Engineer: What is the target?

Analyst: A PDZ GRASP-type domain-containing protein from Stentor coeruleus, possibly just one domain of it.

Engineer: The target sequence is MGGSESRPGYRIMEILNNSPGDKESFQIFLDFIVSLNGTNLIESQLPFQELIKANENCPITLGVLNLLTSEIREVIITPSKWEGEGLLGINLRYEDSIEASQSIMHITSIRPNSPASNVGLVVGDYILGSKEAKIKSANDIQTIIYKNGEITLVIFNKESNKVFPVLLESVDGYIGIEVATGVFHRLSS

Our starting design, a 64-residue minibinder, is LARKVREAKERMRELFREGKLTGEAIERELEKIDPSVTVAYVELEYDPKTNELSVSIGPDIKGV

Modelled complex:
């Protein structure tokens, strides 16, 4: 088999408050929608929005891949009108889940009294990415810090089982973390 | 959507090898994917170890 990019999906980027999607246990950045009613979304000829619209008020089963567990679970949801935009209230990004998994970083050290320490990052936190830029490595973080002085990172804390954004502002390019990728992402759920 | 994204990445790699990958060529290839989809990012990185262009494309699907 040629090609290393063999598992695209619809990454959950945002869930709107009080939406049909907000009633489910989705984890932003970690969860990818990969199927609808047993049909692989990758080969669908219809836009995802049209598939959802066609099922308004009808229960559907979504196949959901989680990057940490590498397992697919089924989520039953009924697309329906609510006070906000869309029928699920979910914003997605089409991405390769293998690449996304390989880009997850694990914080291995935090310098005391550093910008990272001051915003509450701890060793063991995962850096899942950023909403504004693709993050593949520590170098990407430093590049953004160099250009902007700051970066918003999407963090997963295993103890709390929560995904949350953190604004990390540098002091003259200094942020105070060390990270690892790839080899250290052998996680138990 | 998967096939169109994969084809766009490969066309960009070919254009890069030919020295023809311009901003206009990138935009043209992105429009072939799906003109109704907003692309959140396109990132290009040359890997001298493999002598290959790494292409990442992130189309956004909002309001679902």

Where does it sit?

Analyst: Its second strand and tail run along target residues L88 to Y94, with its first strand near target K134 and K136. All structures and outcomes here are computed predictions, not measurements.

Engineer: Take A2P with E7R, in the binder's first helix. A2 touches target I42, while E7 has no steady target contact.

Analyst: This mutant is expected to be a stronger binder and becomes the running best. P2 touches both target I42 and Y94. Proline suits a helix's start and may add nonpolar contact, though R7, still without a partner, could also contribute.

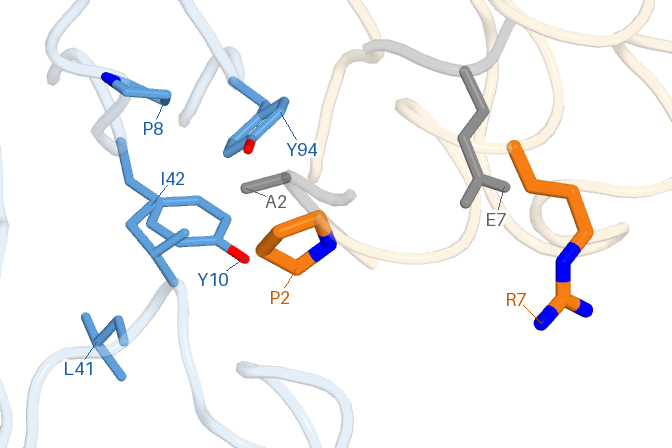
A2P and E7R near target I42 and Y94, with old side chains gray, new ones orange and target residues blue. Only one of the repeated predictions is pictured each time, with dashes for its possible hydrogen bonds; a bond that most other predictions lack is treated as absent in the text.

Engineer: What about A40S with I61Y? In the first strand, A40 touches target R93. In the second, I61 contacts target Y10, Q49, L92, R93 and Y94, and its backbone hydrogen-bonds to L92.

Analyst: Expect a much weaker binder than the running best. Its placement is uncertain. Tyrosine may fit poorly at 61, but the substitutions can't be separated.

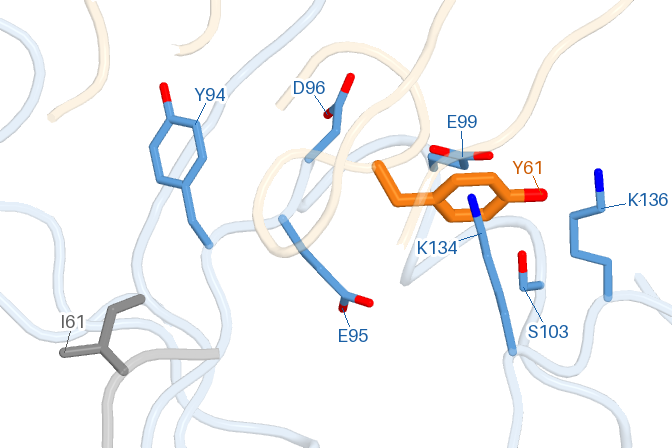
I61Y laid onto the earlier design's pose, with target Y94, E95 and K134.

Engineer: And P2E with D60L? P2 rests against target I42 and Y94, and D60, in the second strand, forms a salt bridge with target R93.

Analyst: The expectation is a weaker binder, with no reliable placement. Putting charge beside nonpolar residues could hurt, as could removing R93's acidic partner.

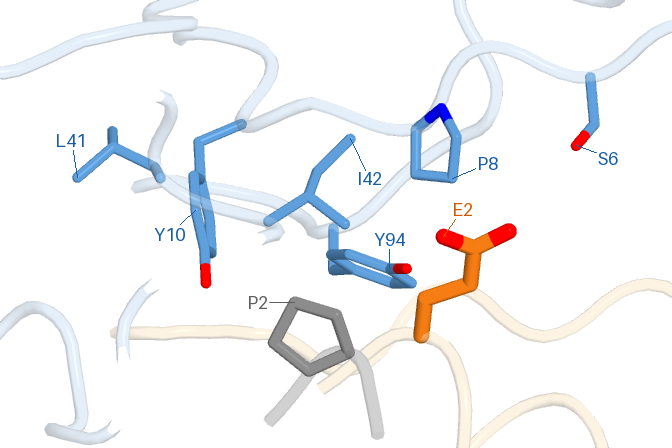
P2E near target I42 and Y94.

Engineer: Consider E43R with K62A. First-strand E43 forms salt bridges with target K134 and K136 but lies near E99's like charge. In the tail, K62 touches target N91.

Analyst: That pair is expected to make a far weaker binder, and its position is unresolved. Arginine may repel the lysines, while alanine may give up the N91 contact.

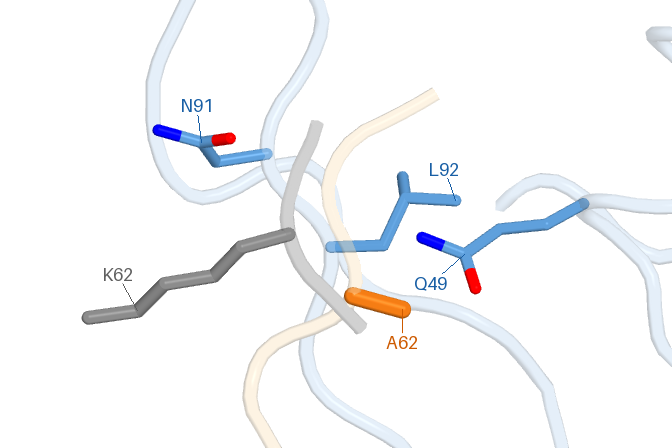
K62A near target Q49, N91 and L92.

Engineer: What does V64W do? The binder's terminal valine touches target F48, I52 and L88, with backbone hydrogen bonds to L88, G89 and I90.

Analyst: Alone, it yields what should be a much weaker binder, with no dependable pose. Tryptophan is probably too large for this hydrophobic pocket.

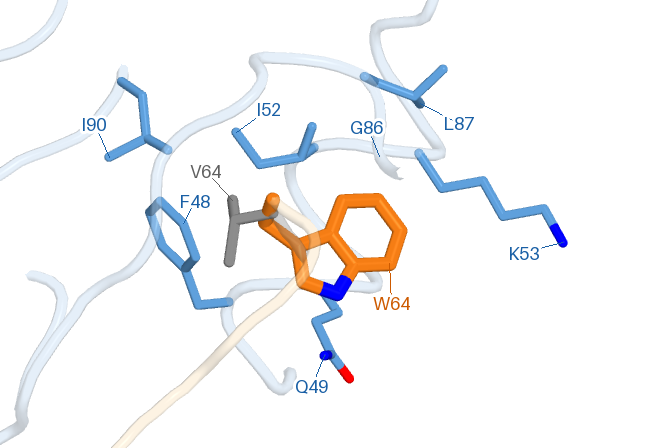
V64W among target F48, I52 and I90.

Engineer: How about I33L with E43D? Loop residue I33 has no steady target contact, and E43 pairs with target K134 and K136, near E99.

Analyst: The mutant is expected to be a stronger binder, so both substitutions enter the running best. D43 touches K134 and bridges to K136, binder E45 gains a bridge to K136, and binder S56 touches K134. The shorter acid may ease repulsion from E99, although L33, still off the interface, could matter too.

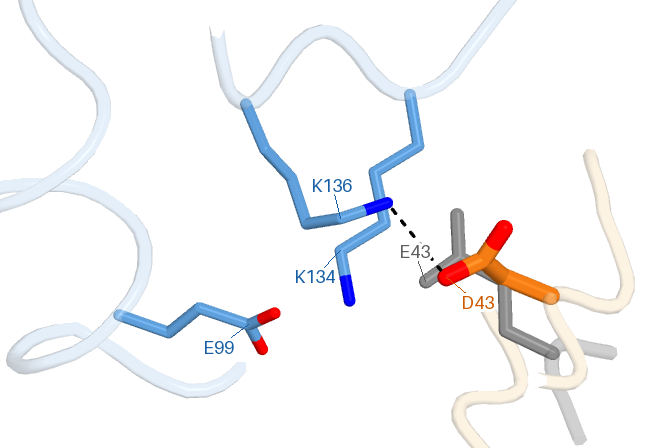
E43D with target E99, K134 and K136.

Engineer: And P59V, in the second strand? P59 lies against target Y94 and shares a backbone hydrogen bond with it.

Analyst: A far stronger binder is expected, making this the running best. V59 keeps that bond without the side-chain contact. Binder D43 gains a bridge to target K134, and binder S56 trades K134 for a hydrogen bond to target E99. Binder I61 loses side-chain contact with target L92 and R93. Valine favors strands and has the backbone NH that proline lacks, so it probably improves strand pairing.

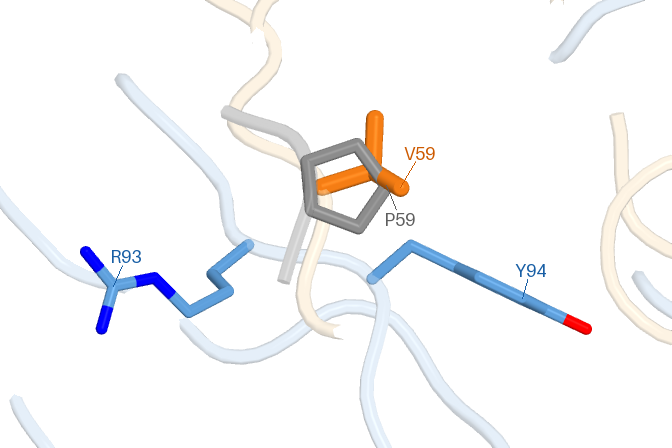
P59V beside target R93 and Y94.

Engineer: Take D43E with D60Y. D43 bridges to target K134 and K136, and D60 to target R93.

Analyst: This one is expected to be a much weaker binder. E43 keeps its bridges but again approaches target E99, while Y60 touches R93 without a charge to pair with it. Either change might outweigh the new contacts made by binder Y41 and V64.

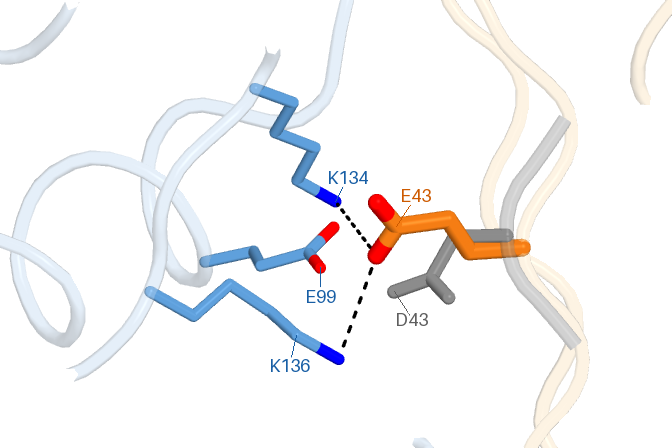
D43E with target E99, K134 and K136.

Engineer: What about E52K? E52, in the second strand, only grazes target M1, G2 and G3.

Analyst: Predicted binding is about the same, and the running best stands. K52 makes no steady contact, suggesting charge matters little here.

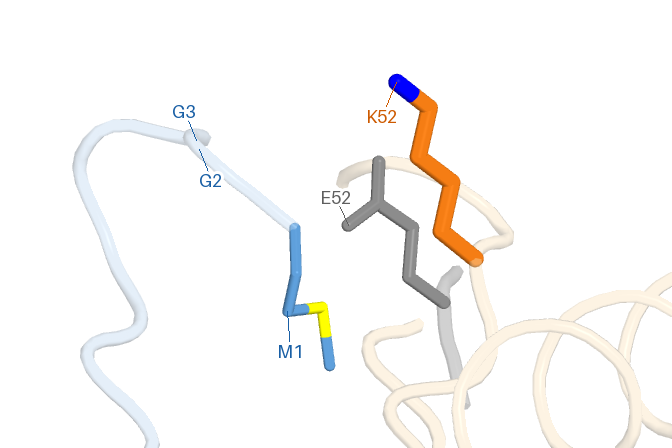
E52K near target M1, G2 and G3.

Engineer: And V5P, where the first-helix valine touches target Y94?

Analyst: It is expected to give a weaker binder. P5 and binder L1 both lose Y94, although binder V59 now touches it. Proline this far into the helix probably distorts it.

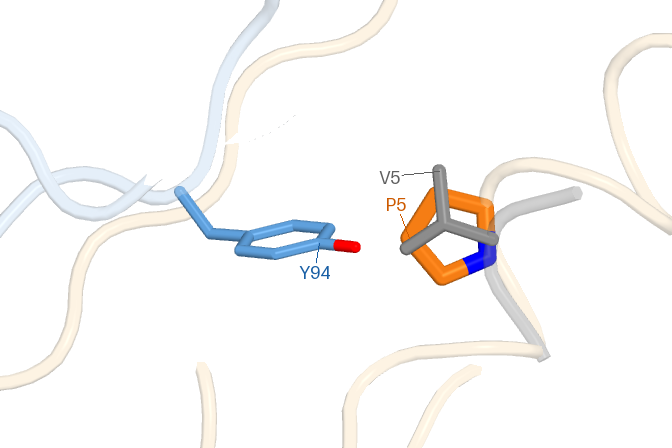
V5P near target Y94.

Engineer: How does E52Y fare, replacing the glutamate that brushes the target's first residues?

Analyst: We expect an equally strong binder, so E52 stays. Y52 touches target G3, but that terminal loop probably offers little grip.

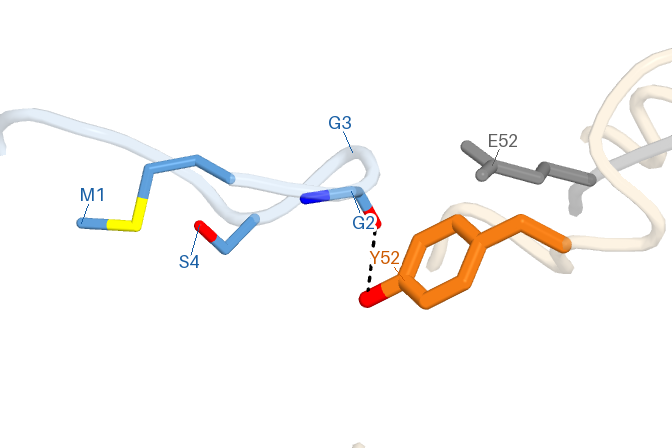
E52Y near target M1 through S4.

Engineer: Consider E52M with I61S. E52 skims that same loop, while I61 contacts target Y10 and Q49 and pairs with L92's backbone.

Analyst: Together they are expected to produce a weaker binder. M52 has no steady contact, and S61 keeps the backbone bond but loses Y10 and Q49. Since position 52 tolerates other changes, the small, polar serine is the likelier cause.

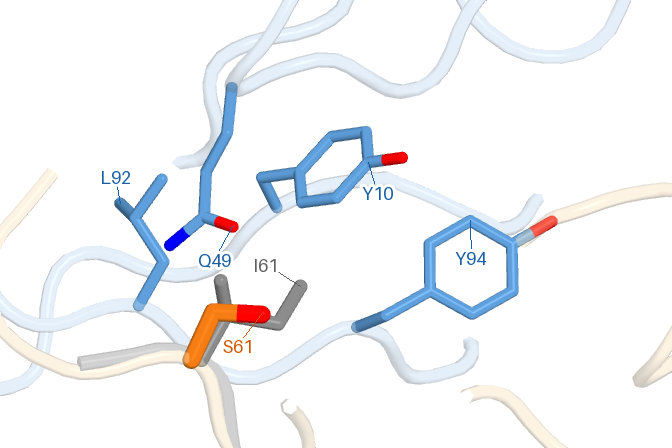
I61S among target Y10, Q49, L92 and Y94.

Engineer: And I57F? This second-strand isoleucine makes only glancing contact with target Y94 and E95.

Analyst: A weaker binder is the prediction. F57 makes the same marginal contacts, so they don't explain the drop.

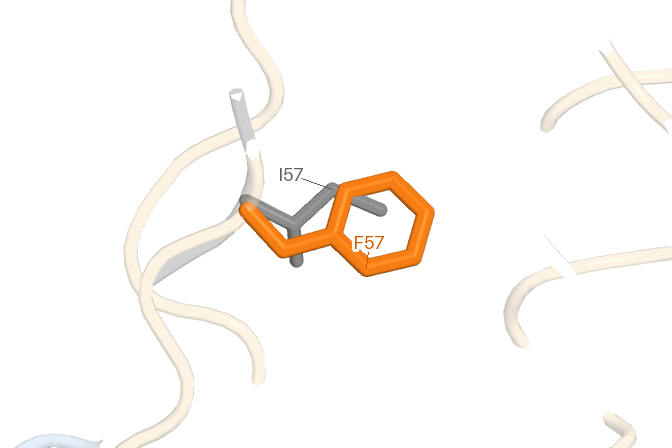
I57F, with no target residue close enough to be drawn.

Engineer: What about P2L with S56V? P2 touches target I42 and Y94, and second-strand S56 hydrogen-bonds to target E99.

Analyst: This mutant is expected to be a far weaker binder. L2 keeps both contacts, but V56 has no partner, and binder D43 loses its bridge to target K134. Removing the hydroxyl may unsettle this polar patch, though losing proline could also count.

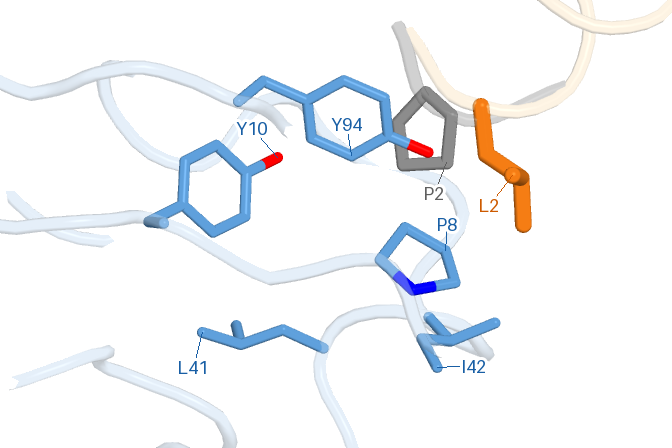
P2L near target I42 and Y94.

Engineer: Take E45Q. First-strand E45 forms a salt bridge with target K136.

Analyst: Expected binding hardly changes, and the substitution isn't kept. Q45 only brushes K136, so that bridge seems dispensable.

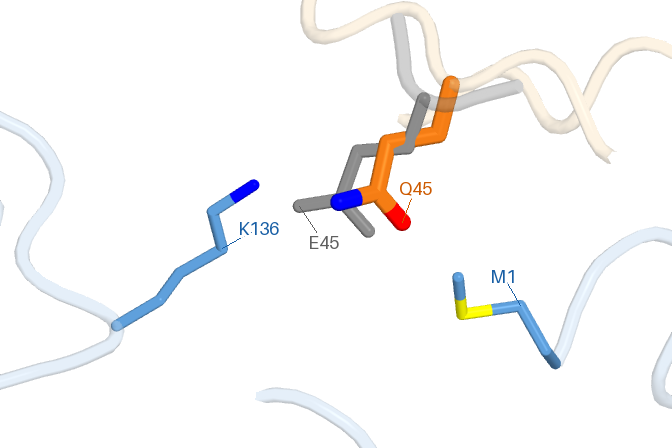
E45Q near target M1 and K136.

Engineer: And I61Y with G63M? I61 touches target Y10 and Q49 and pairs with L92, while the backbone of tail residue G63 hydrogen-bonds to target N91.

Analyst: The result should be a much weaker binder. Both backbone bonds persist, Y61 reaches target Y10, F48, Q49 and L92, and M63 touches target L16, E85 and N91. The extra contacts don't explain the loss, though either bulky residue might strain the fit.

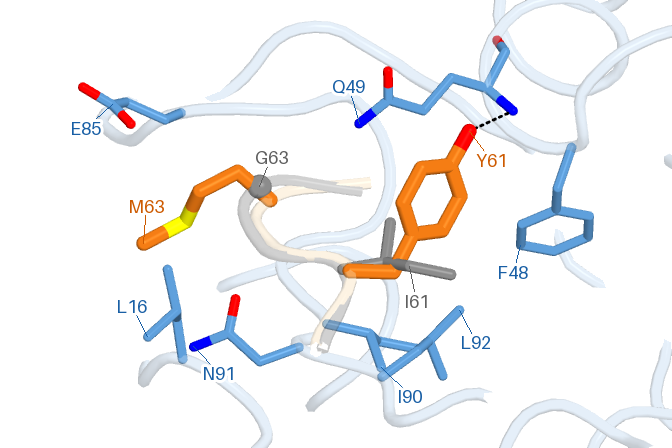
I61Y and G63M among target L16, F48, Q49, E85, N91 and L92.

Engineer: How about E45D, shortening the acid that bridges to target K136?

Analyst: It is expected to be a comparable binder, leaving the running best unchanged. D45 has no steady contact, again suggesting the bridge is optional.

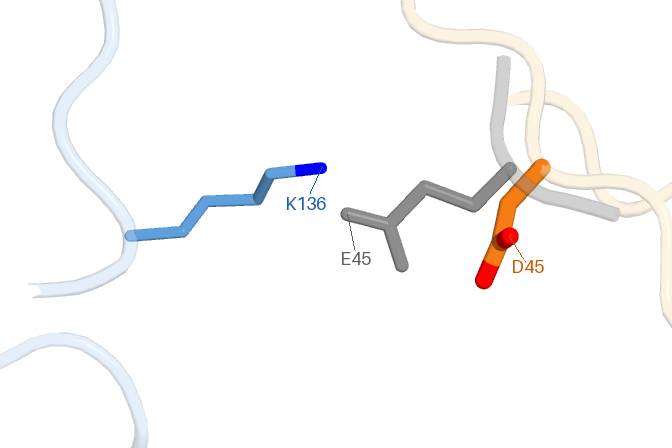
E45D near target K136.

Engineer: Which design is best overall?

Analyst: The one carrying A2P, E7R, I33L, E43D and P59V, expected to be a far stronger binder than the start, with a confidently predicted interface: LPRKVRRAKERMRELFREGKLTGEAIERELEKLDPSVTVAYVDLEYDPKTNELSVSIGVDIKGV

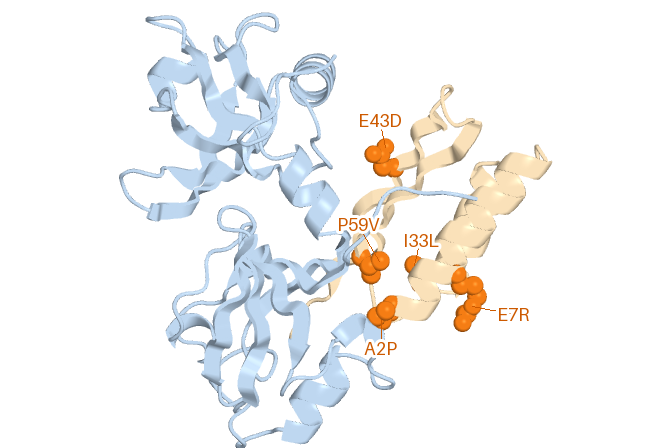
The final complex, with the target pale blue, the binder pale orange and side chains that differ from the start as orange spheres.

Engineer: So what does this target want?

Analyst: The predictions favor a binder strand and tail that hydrogen-bond along the target's backbone, with valine over proline at 59, a medium hydrophobe like I61, and a compact terminal V64 near target F48. Nonpolar binder residues L1, P2 and V5 cover target Y94.

Less certainly, because their substitutions come in pairs, they favor binder D43 facing target K134 and K136, D60 facing R93, and S56 facing E99. Binder positions 45 and 52 look tolerant. The predictions argue against tryptophan at 64, proline at 5, phenylalanine at 57 and, more tentatively, tyrosine or serine at 61.